# Fitting an antibody to a YheU family protein

The starting design is an antibody Fv, a pair of heavy-chain and light-chain variable domains, set against a YheU family protein from a gammaproteobacterium. Every structure and outcome here is a model's prediction, untested by experiment.

Target: MAEFVIVPYSKLSDCARKELIEEFITRDSCVWDGTLDEKREQILHALRTEQAVITFNTKSETADIRLTEQIKNFHNFNLSHD

Starting design: VH: QVQLVQSGAEVKKPGSSVKVSCKASGGNLSYKVISWVRQAPGQGLEWMGWIIHIFGIPNYAQKFQGRVIITADESSNTAYMELNSLKSEDTAVYYCAKRLNENYDPDDYNNAVYLEIWGQGTMVTVSS VL: DIVLTQTPLSLPVSLGDQASISCRSSQSVDDSDGDNSLHWYLQKPGQSPKLLIYKISNRFSGVPDRFSGSGSGTDFTLKISRVEAEDLGVYFCSQDSYGSRLTFGAGTKLELK

Structure prediction before any mutation:
Amino acid sequence: MAEFVIVPYSKLSDCARKELIEEFITRDSCVWDGTLDEKREQILHALRTEQAVITFNTKSETADIRLTEQIKNFHNFNLSHD
Amino acid sequence: QVQLVQSGAEVKKPGSSVKVSCKASGGNLSYKVISWVRQAPGQGLEWMGWIIHIFGIPNYAQKFQGRVIITADESSNTAYMELNSLKSEDTAVYYCAKRLNENYDPDDYNNAVYLEIWGQGTMVTVSS
Amino acid sequence: DIVLTQTPLSLPVSLGDQASISCRSSQSVDDSDGDNSLHWYLQKPGQSPKLLIYKISNRFSGVPDRFSGSGSGTDFTLKISRVEAEDLGVYFCSQDSYGSRLTFGAGTKLELK
Repeated sequence: MAEFVIVPYSKLSDCARKELIEEFITRDSCVWDGTLDEKREQILHALRTEQAVITFNTKSETADIRLTEQIKNFHNFNLSHD
Repeated sequence: QVQLVQSGAEVKKPGSSVKVSCKASGGNLSYKVISWVRQAPGQGLEWMGWIIHIFGIPNYAQKFQGRVIITADESSNTAYMELNSLKSEDTAVYYCAKRLNENYDPDDYNNAVYLEIWGQGTMVTVSS
Repeated sequence: DIVLTQTPLSLPVSLGDQASISCRSSQSVDDSDGDNSLHWYLQKPGQSPKLLIYKISNRFSGVPDRFSGSGSGTDFTLKISRVEAEDLGVYFCSQDSYGSRLTFGAGTKLELK
């Protein structure tokens, strides 16, 4: 099972949010469909409503946006600023 | 070629705090993880924690939980480690370090955390 | 946390000797599928640590082939087939288990007799 960290969307800067989303919507693996603008809006909605979460793999140093249902069996550390 | 350049040596009194900076040059930190490791004189290496630079999300070693604050400034490509309530036992060289990991393969789950790039170290001396 | 125990803590050698350094982990650290692994660093006096061996047996770029790593489970070994003066210093093993939390062995000082 892959180890990753849940990245809380609500605690990210606007710059970090924008950088991640703009990079993600250009991936072949992006599961949202449509124009880049349509993908952006769908992903923002999913993140705000917690239908999607941001995951970070600390070993590959990669971030993903995943559907919340897809991660229910993962072990993770819920990290927050301390 | 990425280099990590740390702030200069500091002399501190017990009970005070220190904040060490670690600036990357020759590349962006972005999604990179910066680890902090210290070494007391004549002793071994001790991992303190890491931070995911772009997200500003740290993870701390249990020994340092509550005393260490690791932060990141995305715009200046700089990470920081602050250690509070200093004691003489905190006298050490403090290092920042990271992986070089330039070749991500999403199908290769055998990536491991090993520290290829080290800062030059920052000596922090705690004395009355 | 996983404890790494290095032996010996001091290893006096003559140049040209073979040297062997042991690292034992408190829990299994395996190379299979790579979620956990063991690495080796060398720190020369006045310098930052430098990576030597990653993932048990892989030499990092520029590391001479006289260095080799082996082991599995809880027992790991770094060998130097013929010690040269540039090899003197302190060797640390390290592991990256669960949540990428790092631990280090206490170090083995390789020094001249």

Numbering is sequential along each chain. Heavy-chain Tyr31, Val33, Ile52 and Phe55 cover a hydrophobic patch formed by target Val7, Leu12, Leu20, Phe56 and Ala63. Beside it, heavy-chain Lys32 forms a salt bridge with target Glu61, and light-chain Asp96 forms one with target Lys59.

Each mutant is built on and compared with the reference, the best design so far.

## The CDR3 loops and their polar neighbours

What happens with heavy-chain R99K and light-chain G99Y?

Result: The mutant is predicted to bind better and becomes the reference. Heavy-chain Lys99 keeps arginine's hydrogen bond to the backbone of target Lys59. Light-chain Gly99 offered only a backbone hydrogen bond to target Glu3, whereas tyrosine lies against Glu3, Phe4, Asn76 and Phe77 and bonds to the Asn76 backbone. Covering that surface plausibly helps, though neither change is tried alone.

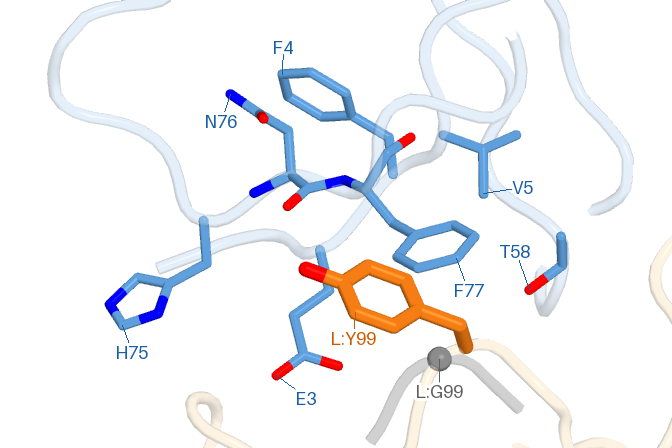
Light-chain G99Y near target Glu3, Phe4, Asn76 and Phe77, with the old side chain gray, the new one orange and target residues blue. Only one of the repeated predictions is pictured each time, with dashes for its possible hydrogen bonds; the description keeps to bonds found in a majority of the models.

What does heavy-chain K32H do?

Result: The change is predicted to be harmless, and the reference stays. Histidine replaces the salt bridge to target Glu61 with a hydrogen bond and still rests against it, suggesting that a full positive charge is optional.

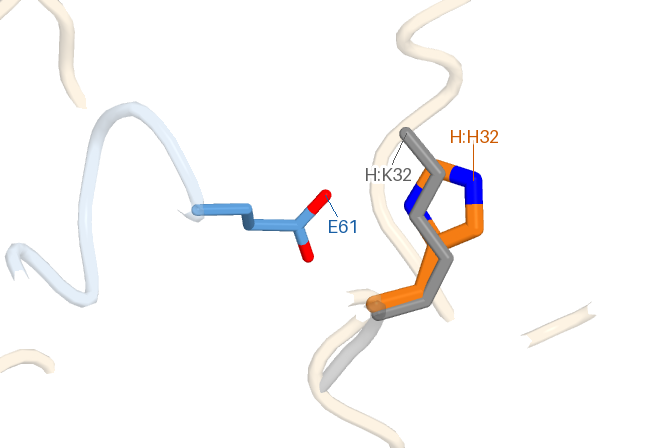
Heavy-chain K32H beside target Glu61.

And heavy-chain K32G?

Result: This mutant is predicted to bind worse. Without a side chain, the position loses its salt bridge and hardly reaches target Glu61. Together with the histidine result, this suggests that Glu61 needs a polar partner long enough to meet it.

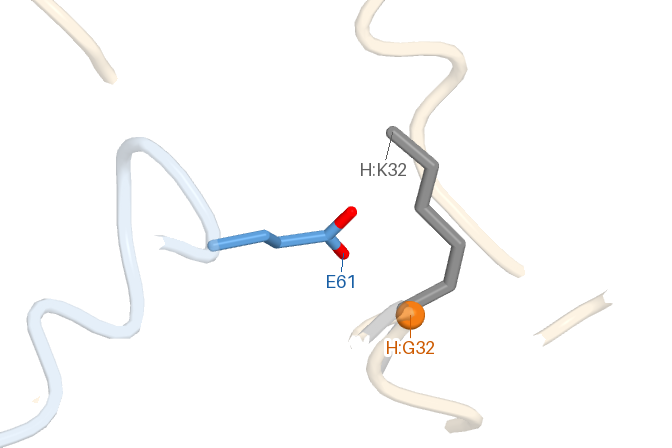
Heavy-chain K32G with target Glu61.

How does light-chain D33N/Y99L fare?

Result: Predicted binding is about the same, so neither change is kept. Asn33 gives up aspartate's hydrogen bonds to the backbone of target Met1 and Ala2. Leu99 retains only target Phe77 among tyrosine's partners. Slightly wider hydrophobic contact from heavy-chain Phe55 and Ile57 may compensate.

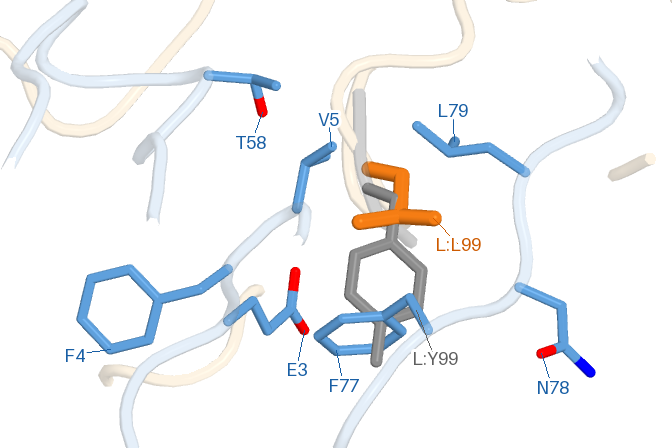
Light-chain Y99L near target Glu3, Phe4 and Phe77.

## The hydrophobic patch and its borders

What comes of heavy-chain I52L with light-chain Y99E?

Result: The pair is predicted to be very harmful. No reliable bound arrangement emerges, so the explanation rests on the old contacts. Leucine branches differently from isoleucine and may fit target Phe56 poorly, while glutamate would bring negative charge near target Glu3 and Phe77. Either could be responsible.

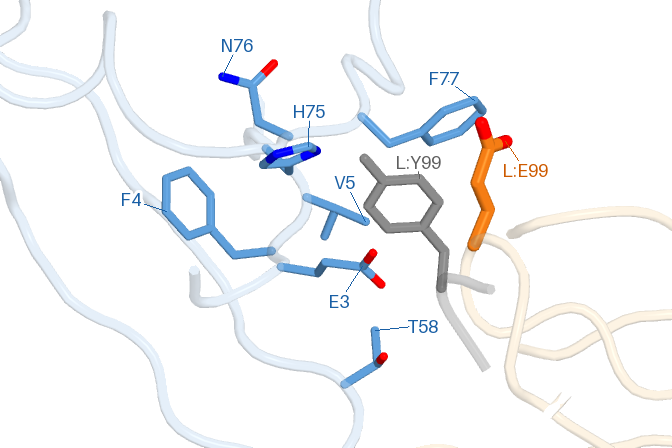
Light-chain Y99E laid onto the reference pose, near target Glu3, Phe4 and Phe77.

What about heavy-chain W50S/V113G?

Result: The mutant is predicted to bind far worse. Trp50 lay against target Thr58 and Leu79, and Val113 against target Lys59; neither small replacement holds a lasting contact. The salt bridge to target Glu61 also goes, so removing this bulk may loosen neighbouring parts of the interface.

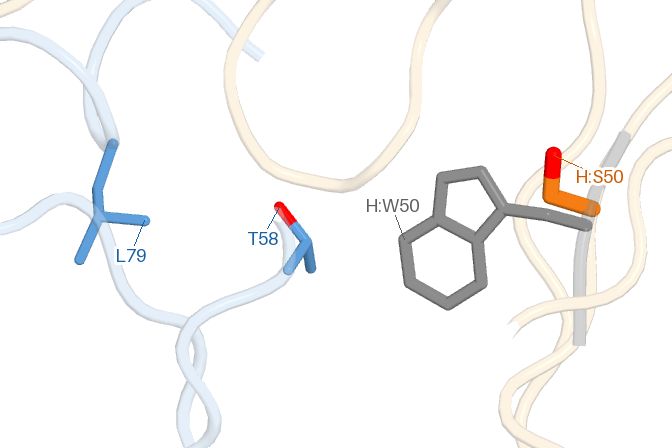
Heavy-chain W50S with target Thr58 and Leu79.

How do heavy-chain V33F and light-chain S32I affect things?

Result: Predicted binding falls sharply, and the model cannot place the antibody with confidence. Val33 sat against target Phe56 and Glu61, with a backbone hydrogen bond to the latter, and a phenyl ring may be too large there. Isoleucine also removes the hydroxyl of Ser32, a residue that bonded to the backbone of target Met1, so the cause remains uncertain.

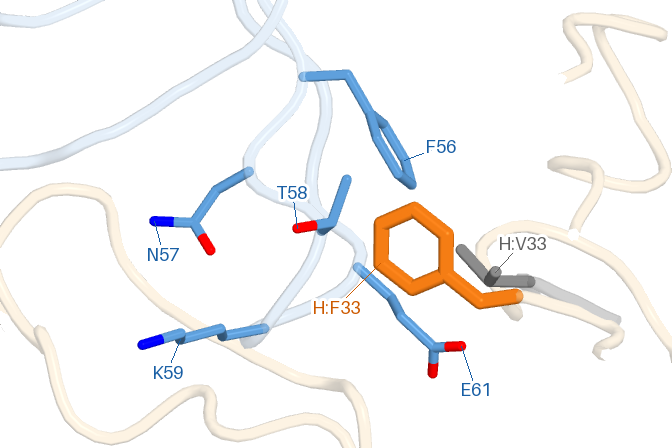
Heavy-chain V33F laid onto the reference pose, near target Phe56 and Glu61.

What follows from heavy-chain F55H and light-chain S37I?

Result: Together they are predicted to be strongly harmful, again leaving no dependable pose. Phe55 nestled among target Val7, Leu12, Leu20 and Ala63, an oily setting that probably suits polar histidine poorly. Ser37 only grazed target Lys59, although the bulkier isoleucine could cause trouble of its own.

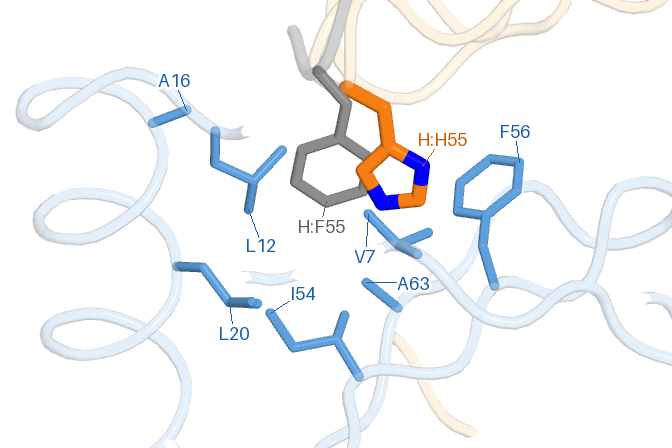
Heavy-chain F55H laid onto the reference pose, among target Val7, Leu12, Leu20 and Ala63.

What does heavy-chain I57L do?

Result: This change is predicted to be helpful and enters the reference. Leucine keeps isoleucine's contacts with target Pro8 and Leu79 and also reaches Leu12. The two side chains are the same size, so shape is the likely advantage. Elsewhere, heavy-chain Asn101 gains a hydrogen bond to target Glu61, and light-chain Asp96 regains its salt bridge to target Lys59.

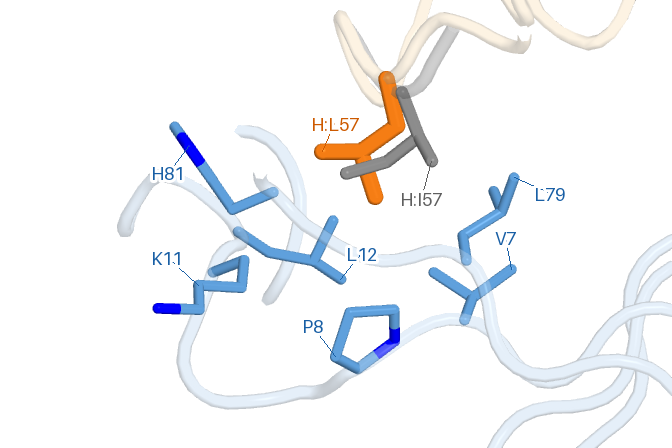
Heavy-chain I57L near target Pro8, Leu12 and Leu79.

## The light-chain CDR1 edge

How does light-chain D31I/D33E compare?

Result: Predicted binding is essentially unchanged, and the reference stands. Ile31 loses aspartate's salt bridge to target Lys59 and merely brushes Glu3. Asp33 scarcely met target Met1, and Glu33 finds no stable partner. The lost bridge seems dispensable, perhaps because other acidic residues lie near Lys59.

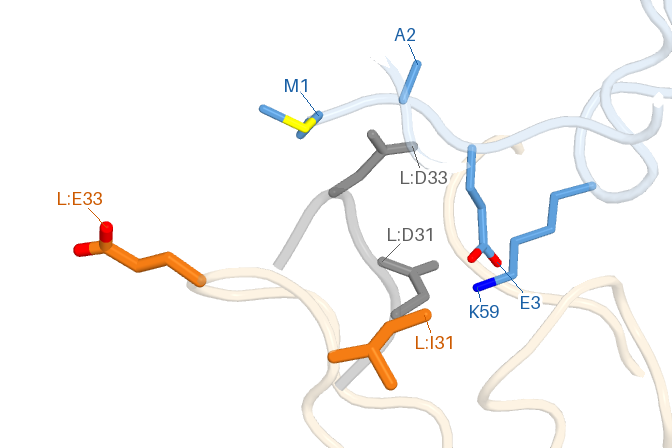
Light-chain D31I/D33E near target Met1, Glu3 and Lys59.

And light-chain D31G/S32Y?

Result: The mutant is predicted to bind better, and both changes carry forward. Tyr32 keeps serine's contact with target Glu3 and extends to His75. Gly31 gives up the salt bridge to target Lys59, as does light-chain Asp96, but light-chain Asp33 forms one instead. The ring's reach and glycine's flexibility could both contribute.

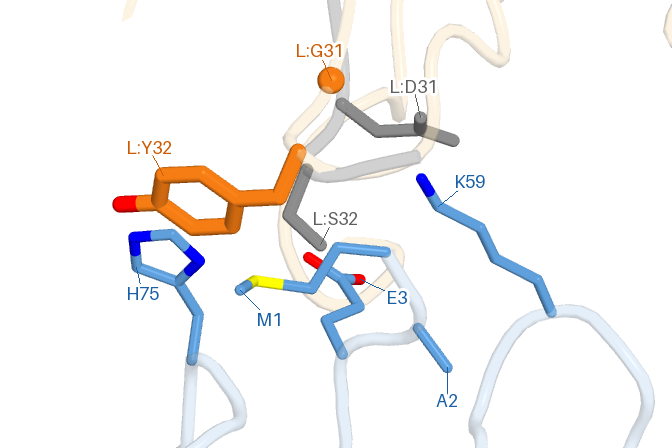
Light-chain D31G/S32Y near target Glu3, Lys59 and His75.

## Aromatic positions across both chains

What happens with heavy-chain F55A and light-chain Y99V?

Result: The combination is predicted to bind much worse. Phe55 packed against target Val7, Leu12 and Ala63, whereas alanine only skims the patch. Val99 keeps the backbone bond to target Glu3 and contact with Phe77, but loses Phe4, Val5 and Asn76. Shrinking both side chains probably leaves too much surface uncovered.

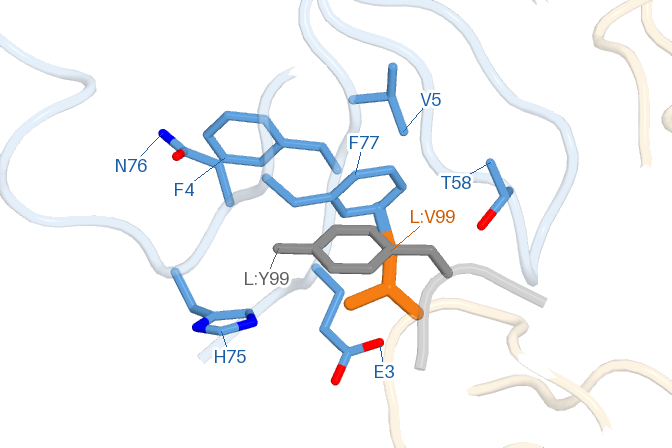
Light-chain Y99V near target Glu3, Phe4, Val5, Asn76 and Phe77.

How does heavy-chain Y31S/K32R fare?

Result: A large drop in binding is predicted. Serine cannot reproduce tyrosine's packing against target Phe56 and Ala63. Arginine keeps the positive charge yet hardly contacts target Glu61, and the salt bridge disappears. Charge alone appears insufficient, though the two changes cannot be weighed separately.

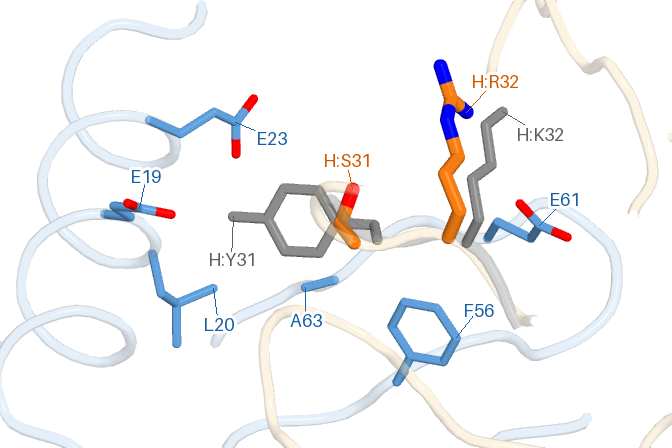
Heavy-chain Y31S/K32R near target Phe56, Glu61 and Ala63.

What about heavy-chain P58V/Y104R?

Result: This pair is predicted to be harmful. Proline made only glancing contact, while Val58 gains a backbone hydrogen bond with target Ser80 and rests on Asp82. Arg104, however, loses tyrosine's contact with target Ser60, and bonds to target Thr58 and Lys59 lapse elsewhere. Those losses may outweigh the new contacts.

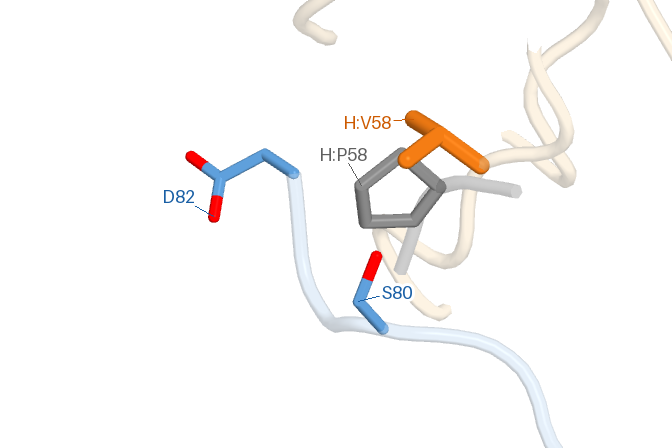
Heavy-chain P58V beside target Ser80 and Asp82.

What comes of heavy-chain F55S with light-chain Y32Q?

Result: The mutant is predicted to bind far worse. Ser55 retains only target Val7 among phenylalanine's partners, and Gln32 loses tyrosine's hold on target Glu3 and His75. The antibody shifts position. Every replacement of Phe55 so far accompanies a large decline, suggesting that the ring matters, although each comes with another change.

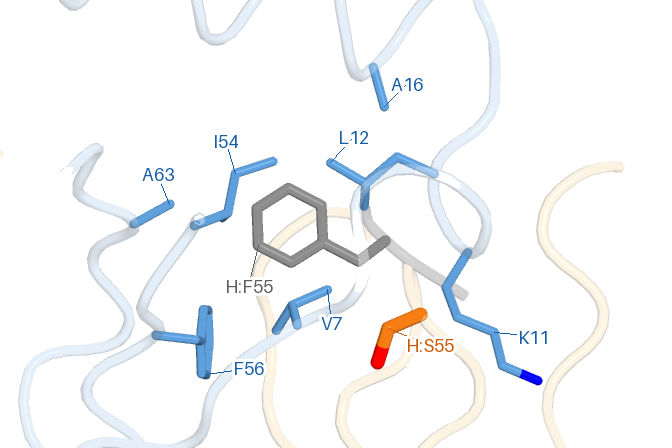
Heavy-chain F55S near target Val7, Leu12 and Ala63.

How does light-chain Y32D/Y99L compare?

Result: It is predicted to bind worse. Asp32 loses the contacts with target Glu3 and His75, and may be repelled by Glu3. Leu99 stays by Glu3 and meets target Asn78, but leaves Phe4, Val5, Asn76 and Phe77. Leucine was tolerated here in an earlier mutant, so the cost may come from position 32 or from losing both rings.

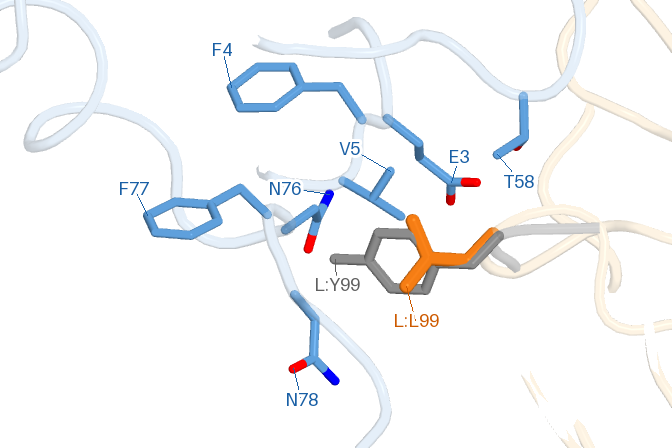
Light-chain Y32D/Y99L, shown at position 99 near target Glu3, Phe77 and Asn78.

## What the target wants

The best design overall carries heavy-chain I57L/R99K and light-chain D31G/S32Y/G99Y. It is predicted to bind far better than the start, with a confidently modelled interface.

Final design: VH: QVQLVQSGAEVKKPGSSVKVSCKASGGNLSYKVISWVRQAPGQGLEWMGWIIHIFGLPNYAQKFQGRVIITADESSNTAYMELNSLKSEDTAVYYCAKKLNENYDPDDYNNAVYLEIWGQGTMVTVSS VL: DIVLTQTPLSLPVSLGDQASISCRSSQSVDGYDGDNSLHWYLQKPGQSPKLLIYKISNRFSGVPDRFSGSGSGTDFTLKISRVEAEDLGVYFCSQDSYYSRLTFGAGTKLELK

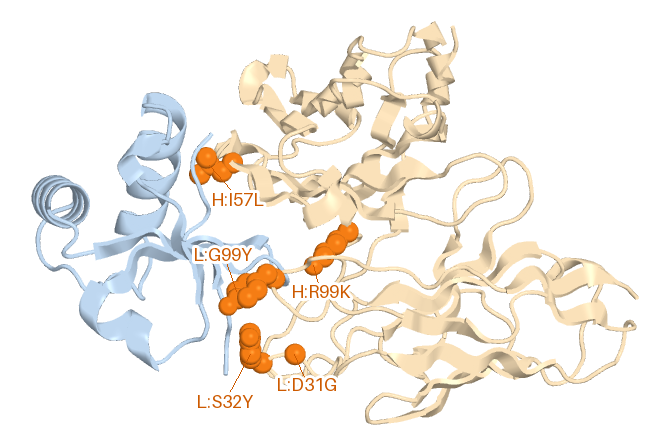
The final complex, with the target pale blue, the binder pale orange and side chains that differ from the start as orange spheres.

The predictions favor well-fitted hydrophobic side chains on the heavy chain: Phe55 against target Val7, Leu12 and Ala63; Tyr31, Val33 and Ile52 around target Phe56; and Trp50 over target Thr58 and Leu79. At heavy-chain position 57, leucine is preferred to isoleucine.

On the light chain, they favor tyrosines at 32 and 99, covering target Glu3 and the stretch from His75 to Phe77, though leucine at 99 can be tolerated. Target Glu61 is well served by lysine or histidine at heavy-chain position 32. Target Lys59 suits nearby aspartates, finally light-chain Asp33 and Asp35, but its exact partner can vary.

The predictions argue against glycine at heavy-chain position 32. More tentatively, since the evidence comes from paired changes, they argue against small or polar replacements for the heavy-chain aromatics, extra bulk at heavy-chain position 33, and acidic side chains at light-chain positions 32 and 99.